The site on this bacterial Hpt domain-containing protein posed a mixed chemical problem. Its largely helical surface placed oily leucine, valine and phenylalanine side chains beside acidic ones, so a binder had to cover the nonpolar patches without stranding charges away from water or a partner.

Target sequence: MQLPDDPVLRELLPEFLQTWQHDAVRILEAAQSHNEAELYRLGHTLKGTCLQFGLTELAELGIQLMECARTRAWDEVASLYEQILSGFRAVEQLLRNSAEKH

Starting nanobody (VHH): EVQLVESGGGLVQPGGSLRLSCAASGYTFGIRATGWYRQAPGKGREFVAAIFSDGTLLYADSVKGRFTISRDNSKNTVYLQMNSLRAEDTAVYYCAAVVYYGPWGVYWGQGTQVTVSS

This is the structural model for those sequences.
Amino acid sequence: MQLPDDPVLRELLPEFLQTWQHDAVRILEAAQSHNEAELYRLGHTLKGTCLQFGLTELAELGIQLMECARTRAWDEVASLYEQILSGFRAVEQLLRNSAEKH
Amino acid sequence: EVQLVESGGGLVQPGGSLRLSCAASGYTFGIRATGWYRQAPGKGREFVAAIFSDGTLLYADSVKGRFTISRDNSKNTVYLQMNSLRAEDTAVYYCAAVVYYGPWGVYWGQGTQVTVSS
């Protein structure tokens, strides 16, 4: 997991992480309600935004959420959700380490 | 969607000045940052300066003290005042906006040419 090189995206990364950590519970809600369209949308959004910020491992998890939506694999979503949260925490730690160097 | 249009480029002598404009239209409420980037022939695109919605400013070391970024919210326009121009400042200058309105997005202008001729 690496931080983006672009200084603008790096400066915005804390807000990006906060918006996702706040909104990620919707992933579980969509699975619990069997909301295919919403789960697919959330997966697609996670993929696209994480690619923009250079977070390729998190983007791959977004692809897997989209597949869960397409195949109605509701039981698999909780594990992906935990992996997504773990990925966000790892990026936060990288930001803290980077801020300490300044 | 956000559209960006750069203007203000041109030919200038070393030591001269130019002011670039980046006019935004569309869903401008979600803009979190507007930045200037430049690309010289045969080189990669490099960061120049940015202004954030909270007023934070960033500059590349190569332009500090010579360039000033500013914003006029009434016109949805970001400016780059370029002073003490040098031949190495010759490039196509692009503005980009980082936008949040549910998804995050990055939008780019078409670029404006700056040429500093010694």

Residues are numbered sequentially along each chain, not by an antibody scheme. The nanobody met the target through its three variable loops, CDR1 to CDR3, and two framework residues. In each round, a script made changes to the current lead, the best design so far. All structures and binding effects were computed rather than measured, and however plausible, they remain predictions.

## Round 1: position 58

Changing leucine 58 to proline in the binder's CDR2 was predicted to make binding worse. Leu58 had rested against target Pro7, whereas proline kept no consistent contact. Losing that nonpolar contact probably mattered, though proline's restricted backbone may also have contributed.

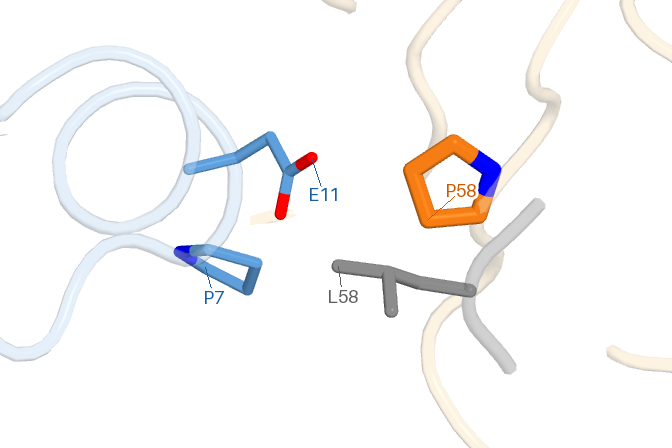
Leucine 58 to proline near target Pro7 and Glu11, with the old side chain gray, the new one orange and target residues blue. Here and below, any dashes link polar atoms that lie close in one sampled model; the text follows the consensus of the predictions, so the two can differ.

## Round 2: position 52

With phenylalanine 52 changed to tryptophan in CDR2, the design scored below the current lead. Both rings lay against target Val8, Glu11 and Leu12, so the contacts did not explain the difference. The larger ring may have fitted the same space less comfortably.

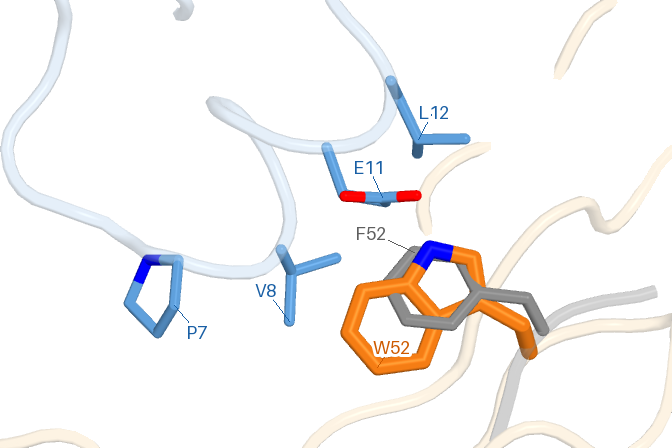
Phenylalanine 52 to tryptophan, with target Pro7, Val8, Glu11 and Leu12.

## Round 3: position 56

Threonine 56 to lysine, also in CDR2, was expected to enhance affinity and was carried forward. Threonine had only grazed target Glu11, while lysine lay along it and formed a salt bridge, a close pairing of opposite charges. Its greater reach and positive tip likely accounted for the gain.

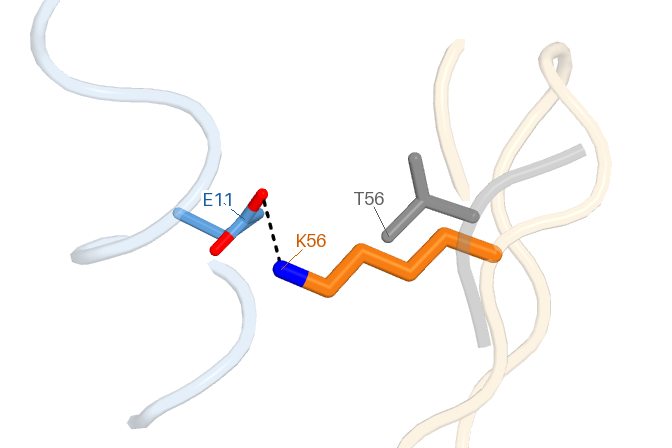
Threonine 56 to lysine beside target Glu11.

## Round 4: positions 58 and 104

Together, leucine 58 to tryptophan and tryptophan 104 to tyrosine made binding less likely, by the model. Binder Trp58 touched target Glu11 as well as Pro7. In CDR3, Trp104 had contacted target Glu15, Phe16, Thr49 and Phe53 and hydrogen-bonded to Thr19. Tyrosine instead met target Thr45, Gly48 and Thr49 and hydrogen-bonded to the side chain and backbone of His44. Leaving the two phenylalanines may have cost more than the new bonds repaid, but neither change was tested alone.

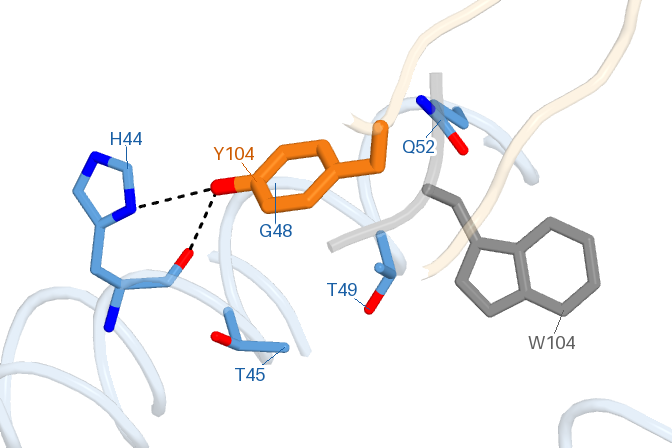
Tryptophan 104 to tyrosine near target His44, Thr45, Gly48, Thr49 and Gln52, with the old binder laid onto the new pose.

## Round 5: position 58

Leucine 58 to lysine scored about level with the current lead, which kept its leucine. The binder traded contact with target Pro7 for contact and a salt bridge with Glu11. Since binder Lys56 already paired with that glutamate, a second positive charge may have added only enough to offset the loss.

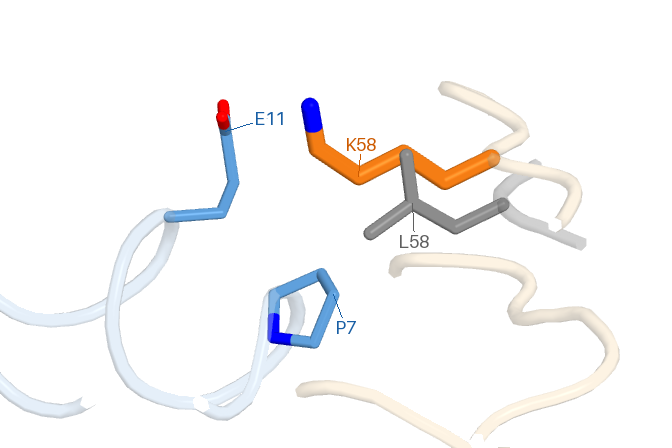
Leucine 58 to lysine, with target Pro7 and Glu11.

## Round 6: position 32

A variant changing arginine 32 to tyrosine in CDR1 was predicted to bind worse. Arginine had leaned on target Leu12 and formed a salt bridge with Glu15. Tyrosine touched both but carried no charge, suggesting that contact alone could not replace the ionic pairing.

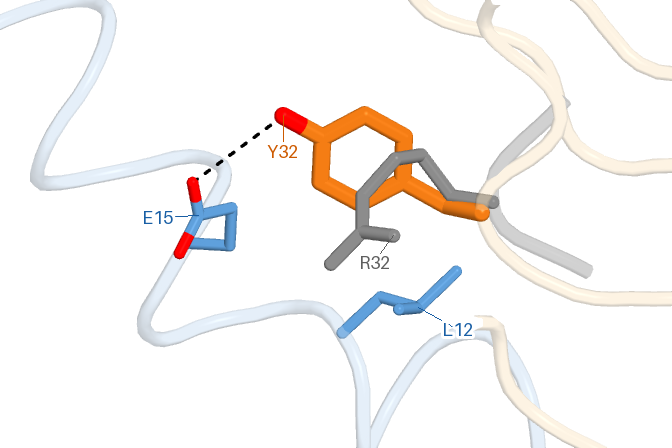
Arginine 32 to tyrosine beside target Leu12 and Glu15.

## Round 7: position 32

Changing arginine 32 to serine was expected to reduce affinity. Serine retained contact with target Leu12 but no longer engaged Glu15. Although polar, it was presumably too short to stand in for arginine, and it lacked the charge.

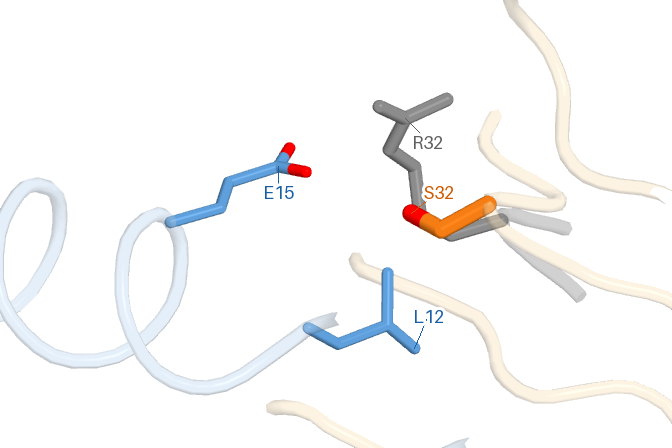
Arginine 32 to serine, with target Leu12 and Glu15.

## Round 8: position 32

Arginine 32 to phenylalanine scored below the current lead. Like tyrosine, it met target Leu12 and Glu15 without a salt bridge. Small and large replacements had now shared this loss, which pointed to charge as the reason to keep Arg32.

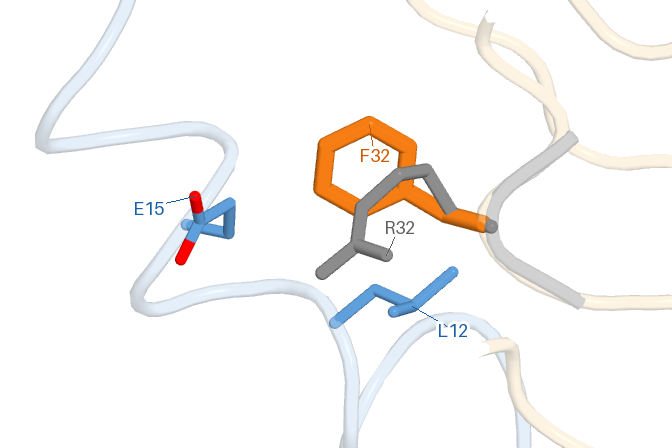
Arginine 32 to phenylalanine near target Leu12 and Glu15.

## Round 9: position 98

After a change of valine 98 to leucine in CDR3, the nanobody was predicted to bind far worse. Valine had nestled against target Leu9 and Leu12, while leucine kept Leu12 and exchanged Leu9 for Phe53. Both side chains are hydrophobic, so shape was the likelier problem: leucine is longer and branches farther from the backbone.

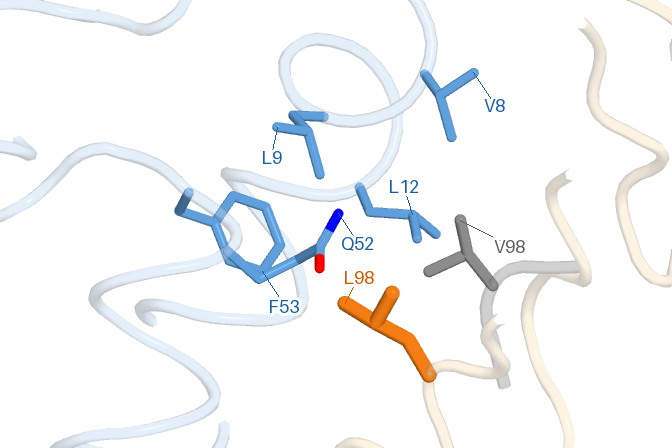
Valine 98 to leucine among target Val8, Leu9, Leu12, Gln52 and Phe53.

## Round 10: position 102

By the model, glycine 102 to lysine in CDR3 made binding more likely, and this variant became the current lead. Neither residue held a lasting contact with the target, but neighbouring binder Pro103 gained one with target Thr45. The benefit may have been indirect, from replacing a flexible glycine or adding positive charge near an acidic protein.

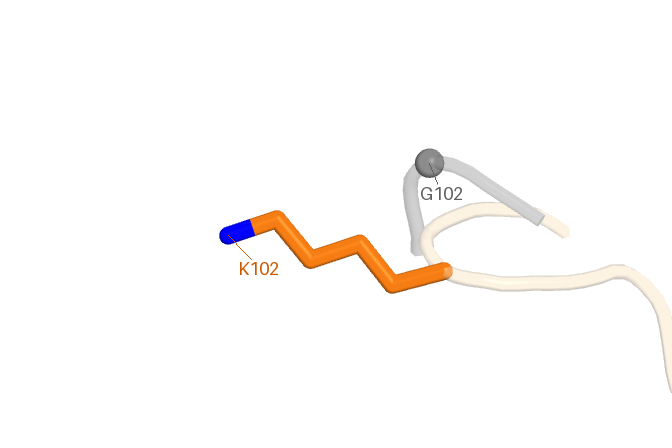
Glycine 102 to lysine, with no target residue close enough to be drawn.

## Round 11: position 100

Tyrosine 100 to phenylalanine in CDR3 was expected to reduce affinity. Without its hydroxyl, the ring moved from target Thr19 to Glu15 and Phe16, and binder Tyr101 took up contact with Thr19. Binder Trp104 lost its Glu15 contact and its hydrogen bond to Thr19, while Pro103 left target Thr45. Removing one oxygen apparently disturbed the loop's wider arrangement.

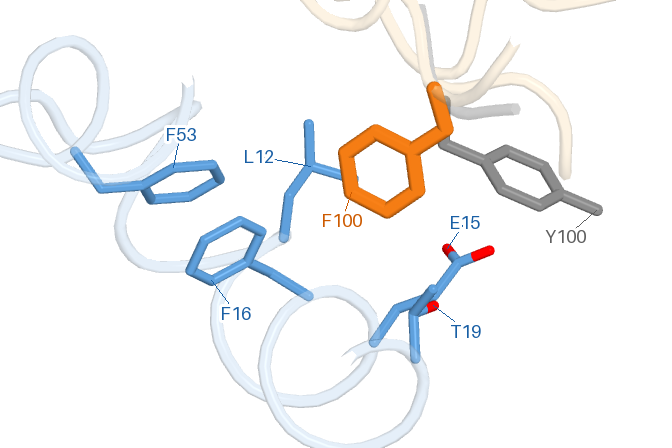
Tyrosine 100 to phenylalanine, with target Leu12, Glu15, Phe16, Thr19 and Phe53.

## Round 12: position 52

Phenylalanine 52 to aspartate scored far below the current lead. The ring had covered target Val8, Glu11 and Leu12, but the variant could not be placed reliably, leaving no new contacts to interpret. Removing nonpolar surface and introducing negative charge near Glu11 were both plausible penalties.

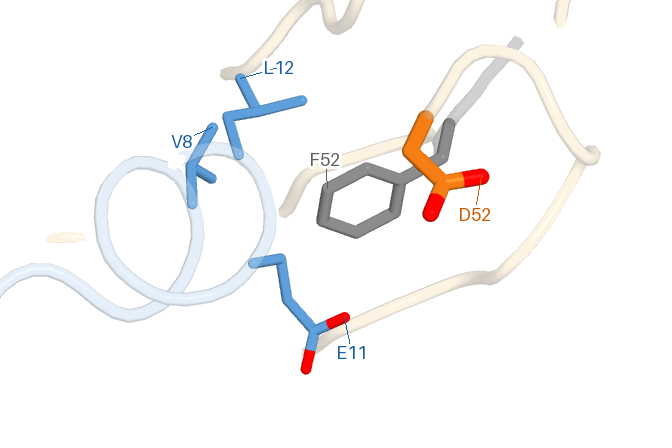
Phenylalanine 52 to aspartate, with target Val8, Glu11 and Leu12.

## Round 13: positions 52 and 58

Combining phenylalanine 52 to aspartate with leucine 58 to alanine gave a design predicted to bind far worse. Of the ring's target partners, Asp52 kept only Val8, while Ala58 still touched Pro7. The nanobody shifted: its Tyr37 gained a hydrogen bond to target Gln52, its Phe47 exchanged Val8 for Asp6, its Ala50 met Val8, and its Val98 lost Leu12. These new contacts evidently could not make up for the missing ring.

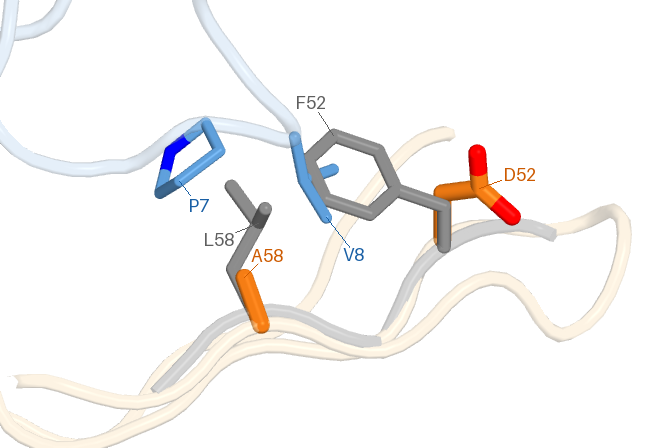
Phenylalanine 52 to aspartate and leucine 58 to alanine near target Pro7 and Val8, with the old binder laid onto the new pose.

## Round 14: positions 33 and 98

Alanine 33 to asparagine in CDR1, paired with valine 98 to isoleucine, was expected to reduce affinity sharply. Alanine had brushed target Val8 and Leu12, and asparagine pressed against Leu12. Isoleucine kept Leu12 but swapped Leu9 for Val8. Binder Arg32 lost both target Leu12 and its salt bridge to Glu15, as binder Tyr100 moved onto those residues. Binder Pro103 also left Thr45, and Lys102 approached the similarly charged target Arg26. Added bulk may have crowded the interface, though the effects of the two changes could not be separated.

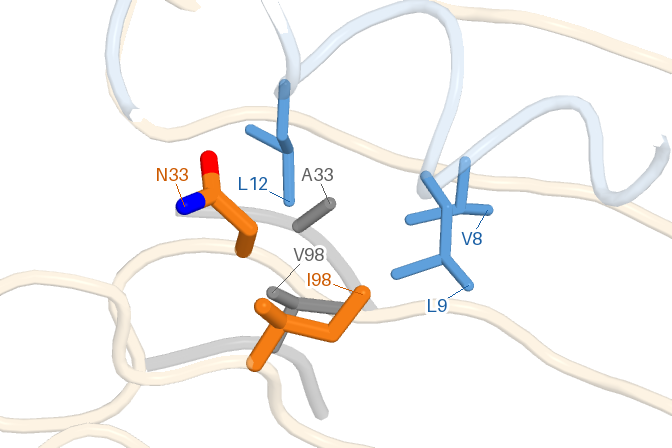
Valine 98 to isoleucine and alanine 33 to asparagine, with target Val8, Leu9 and Leu12.

## Round 15: position 52

The model rated binding less likely with phenylalanine 52 changed to tyrosine. The ring still covered target Val8, Glu11 and Leu12, although binder Pro103 lost target Thr45. The local contacts offered no explanation, but a hydroxyl can be costly to shield from water without a hydrogen-bond partner.

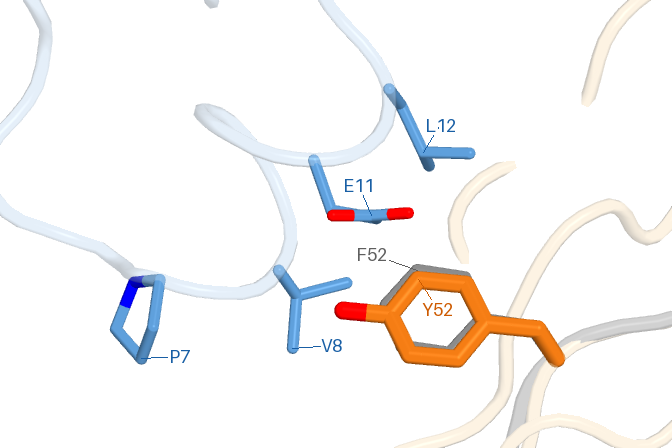
Phenylalanine 52 to tyrosine near target Pro7, Val8, Glu11 and Leu12.

## Round 16: positions 32 and 52

A design changing arginine 32 to leucine and phenylalanine 52 to valine scored far below the current lead. Leu32 kept target Leu12 but lost the Glu15 salt bridge, and Val52 left Val8 and scarcely reached Glu11 and Leu12. Binder Leu58 slid from target Pro7 to Val8, while binder Pro103 and Trp104 lost Thr45 and Glu15, respectively. The losses of charge and ring surface probably compounded each other.

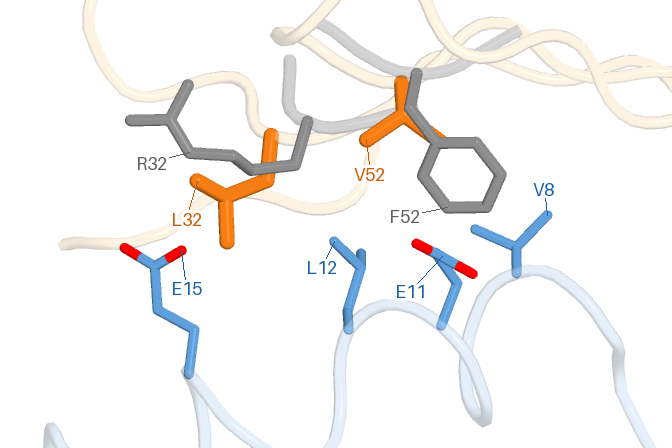
Phenylalanine 52 to valine and arginine 32 to leucine, with target Val8, Glu11, Leu12 and Glu15.

## Round 17: positions 33 and 50

Alanine 33 to glycine in CDR1 and alanine 50 to proline in CDR2 made binding far less likely, by the model. Both alanines had lightly touched target Val8, and Ala33 also Leu12. No dependable arrangement emerged for the variant. Glycine loosens a backbone and proline removes a backbone hydrogen-bond donor, so either might have undermined the loops' support.

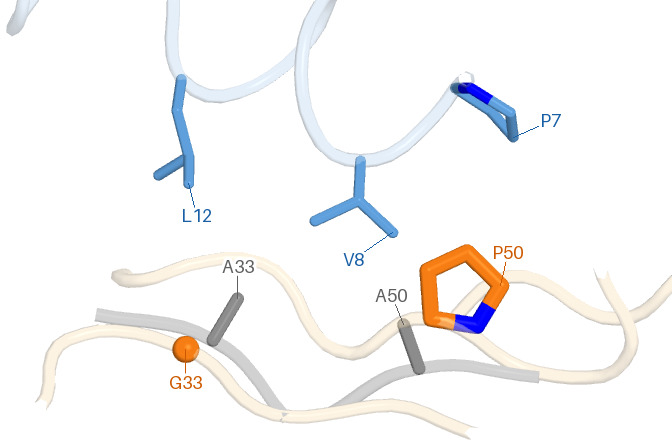
Alanine 50 to proline and alanine 33 to glycine near target Pro7, Val8 and Leu12, with the variant laid onto the earlier design's pose.

## Round 18: positions 101 and 103

With tyrosine 101 changed to histidine and proline 103 to threonine, the nanobody was predicted to bind better, and both CDR3 changes were kept. Position 101 had no persistent target contact before or after. Proline had sat against target Thr45 and Thr49, which threonine merely skimmed. The contacts therefore did not explain the gain, and neither change could be credited alone.

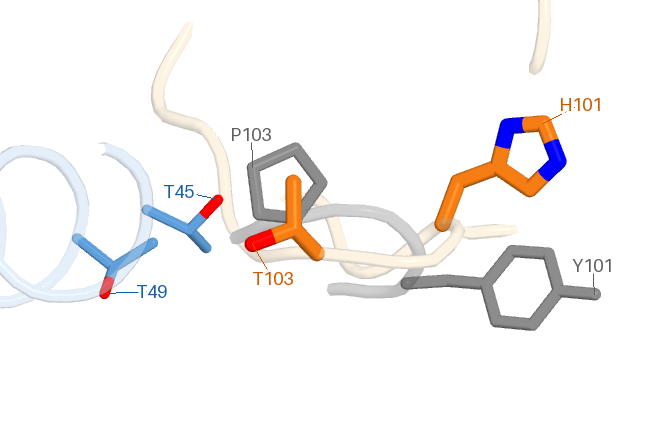
Proline 103 to threonine and tyrosine 101 to histidine, with target Thr45 and Thr49.

## Round 19: positions 52 and 58

Phenylalanine 52 to leucine together with leucine 58 to valine was expected to reduce affinity. Leu52 retained target Glu11 but lost Val8 and Leu12, and Val58 made only glancing contact with Pro7 and Glu11. Binder Val98 also lost target Leu9. The smaller pair, though still hydrophobic, seemed unable to cover the same surface.

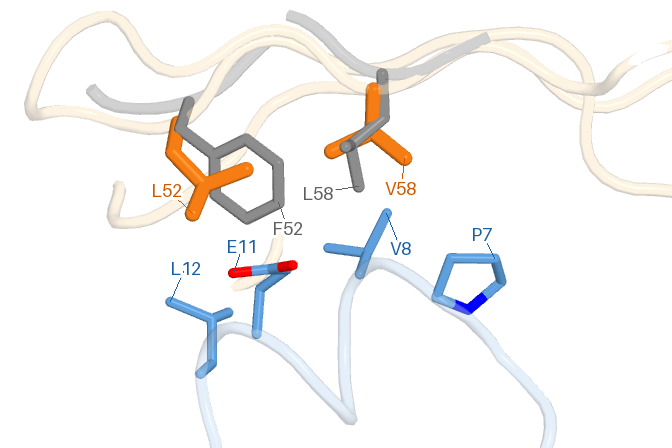
Phenylalanine 52 to leucine and leucine 58 to valine near target Pro7, Val8, Glu11 and Leu12.

## What the predictions favored

The best design came from round 18 and scored far above the start, with a confidently predicted interface. It carried threonine 56 to lysine, tyrosine 101 to histidine, glycine 102 to lysine and proline 103 to threonine.

Final sequence: EVQLVESGGGLVQPGGSLRLSCAASGYTFGIRATGWYRQAPGKGREFVAAIFSDGKLLYADSVKGRFTISRDNSKNTVYLQMNSLRAEDTAVYYCAAVVYHKTWGVYWGQGTQVTVSS

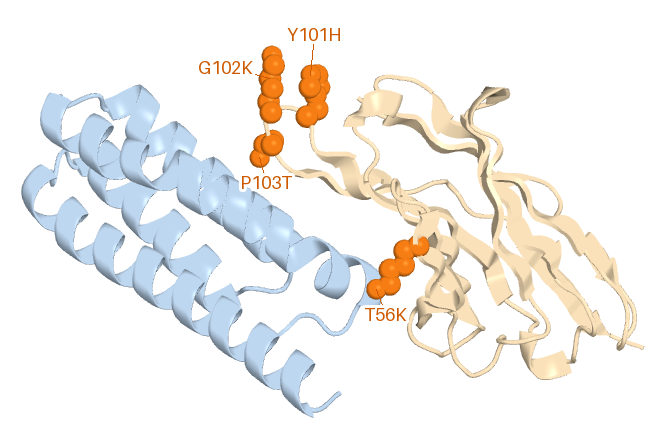
The whole final complex, with the target pale blue, the binder pale orange and side chains that differ from the start as orange spheres.

The predictions favored a closely fitted nonpolar centre: binder Phe52 over target Val8 and Leu12, compact Val98 against Leu9 and Leu12, and Phe47 and Leu58 at Pro7, although position 58 also tolerated lysine. Beside this centre they favored long, positive side chains, with binder Arg32 paired to target Glu15 and Lys56 to Glu11.

Every lead also kept binder Trp104, which in the final design spanned target Phe16 and Phe53 and hydrogen-bonded to Thr19, and Tyr100, which lay against that threonine. Binder Tyr37 at target Asp6 and Val106 at Gln52 completed the interface, but like Phe47 they were never varied. Positions 101 to 103 offered room for predicted gains despite little direct contact.

The predictions argued against removing the charge at binder position 32, enlarging Val98, dropping the hydroxyl of Tyr100, or replacing Phe52, even with another aromatic residue. Paired changes also suggested, less conclusively, leaving Trp104 and the small alanines at 33 and 50 in place.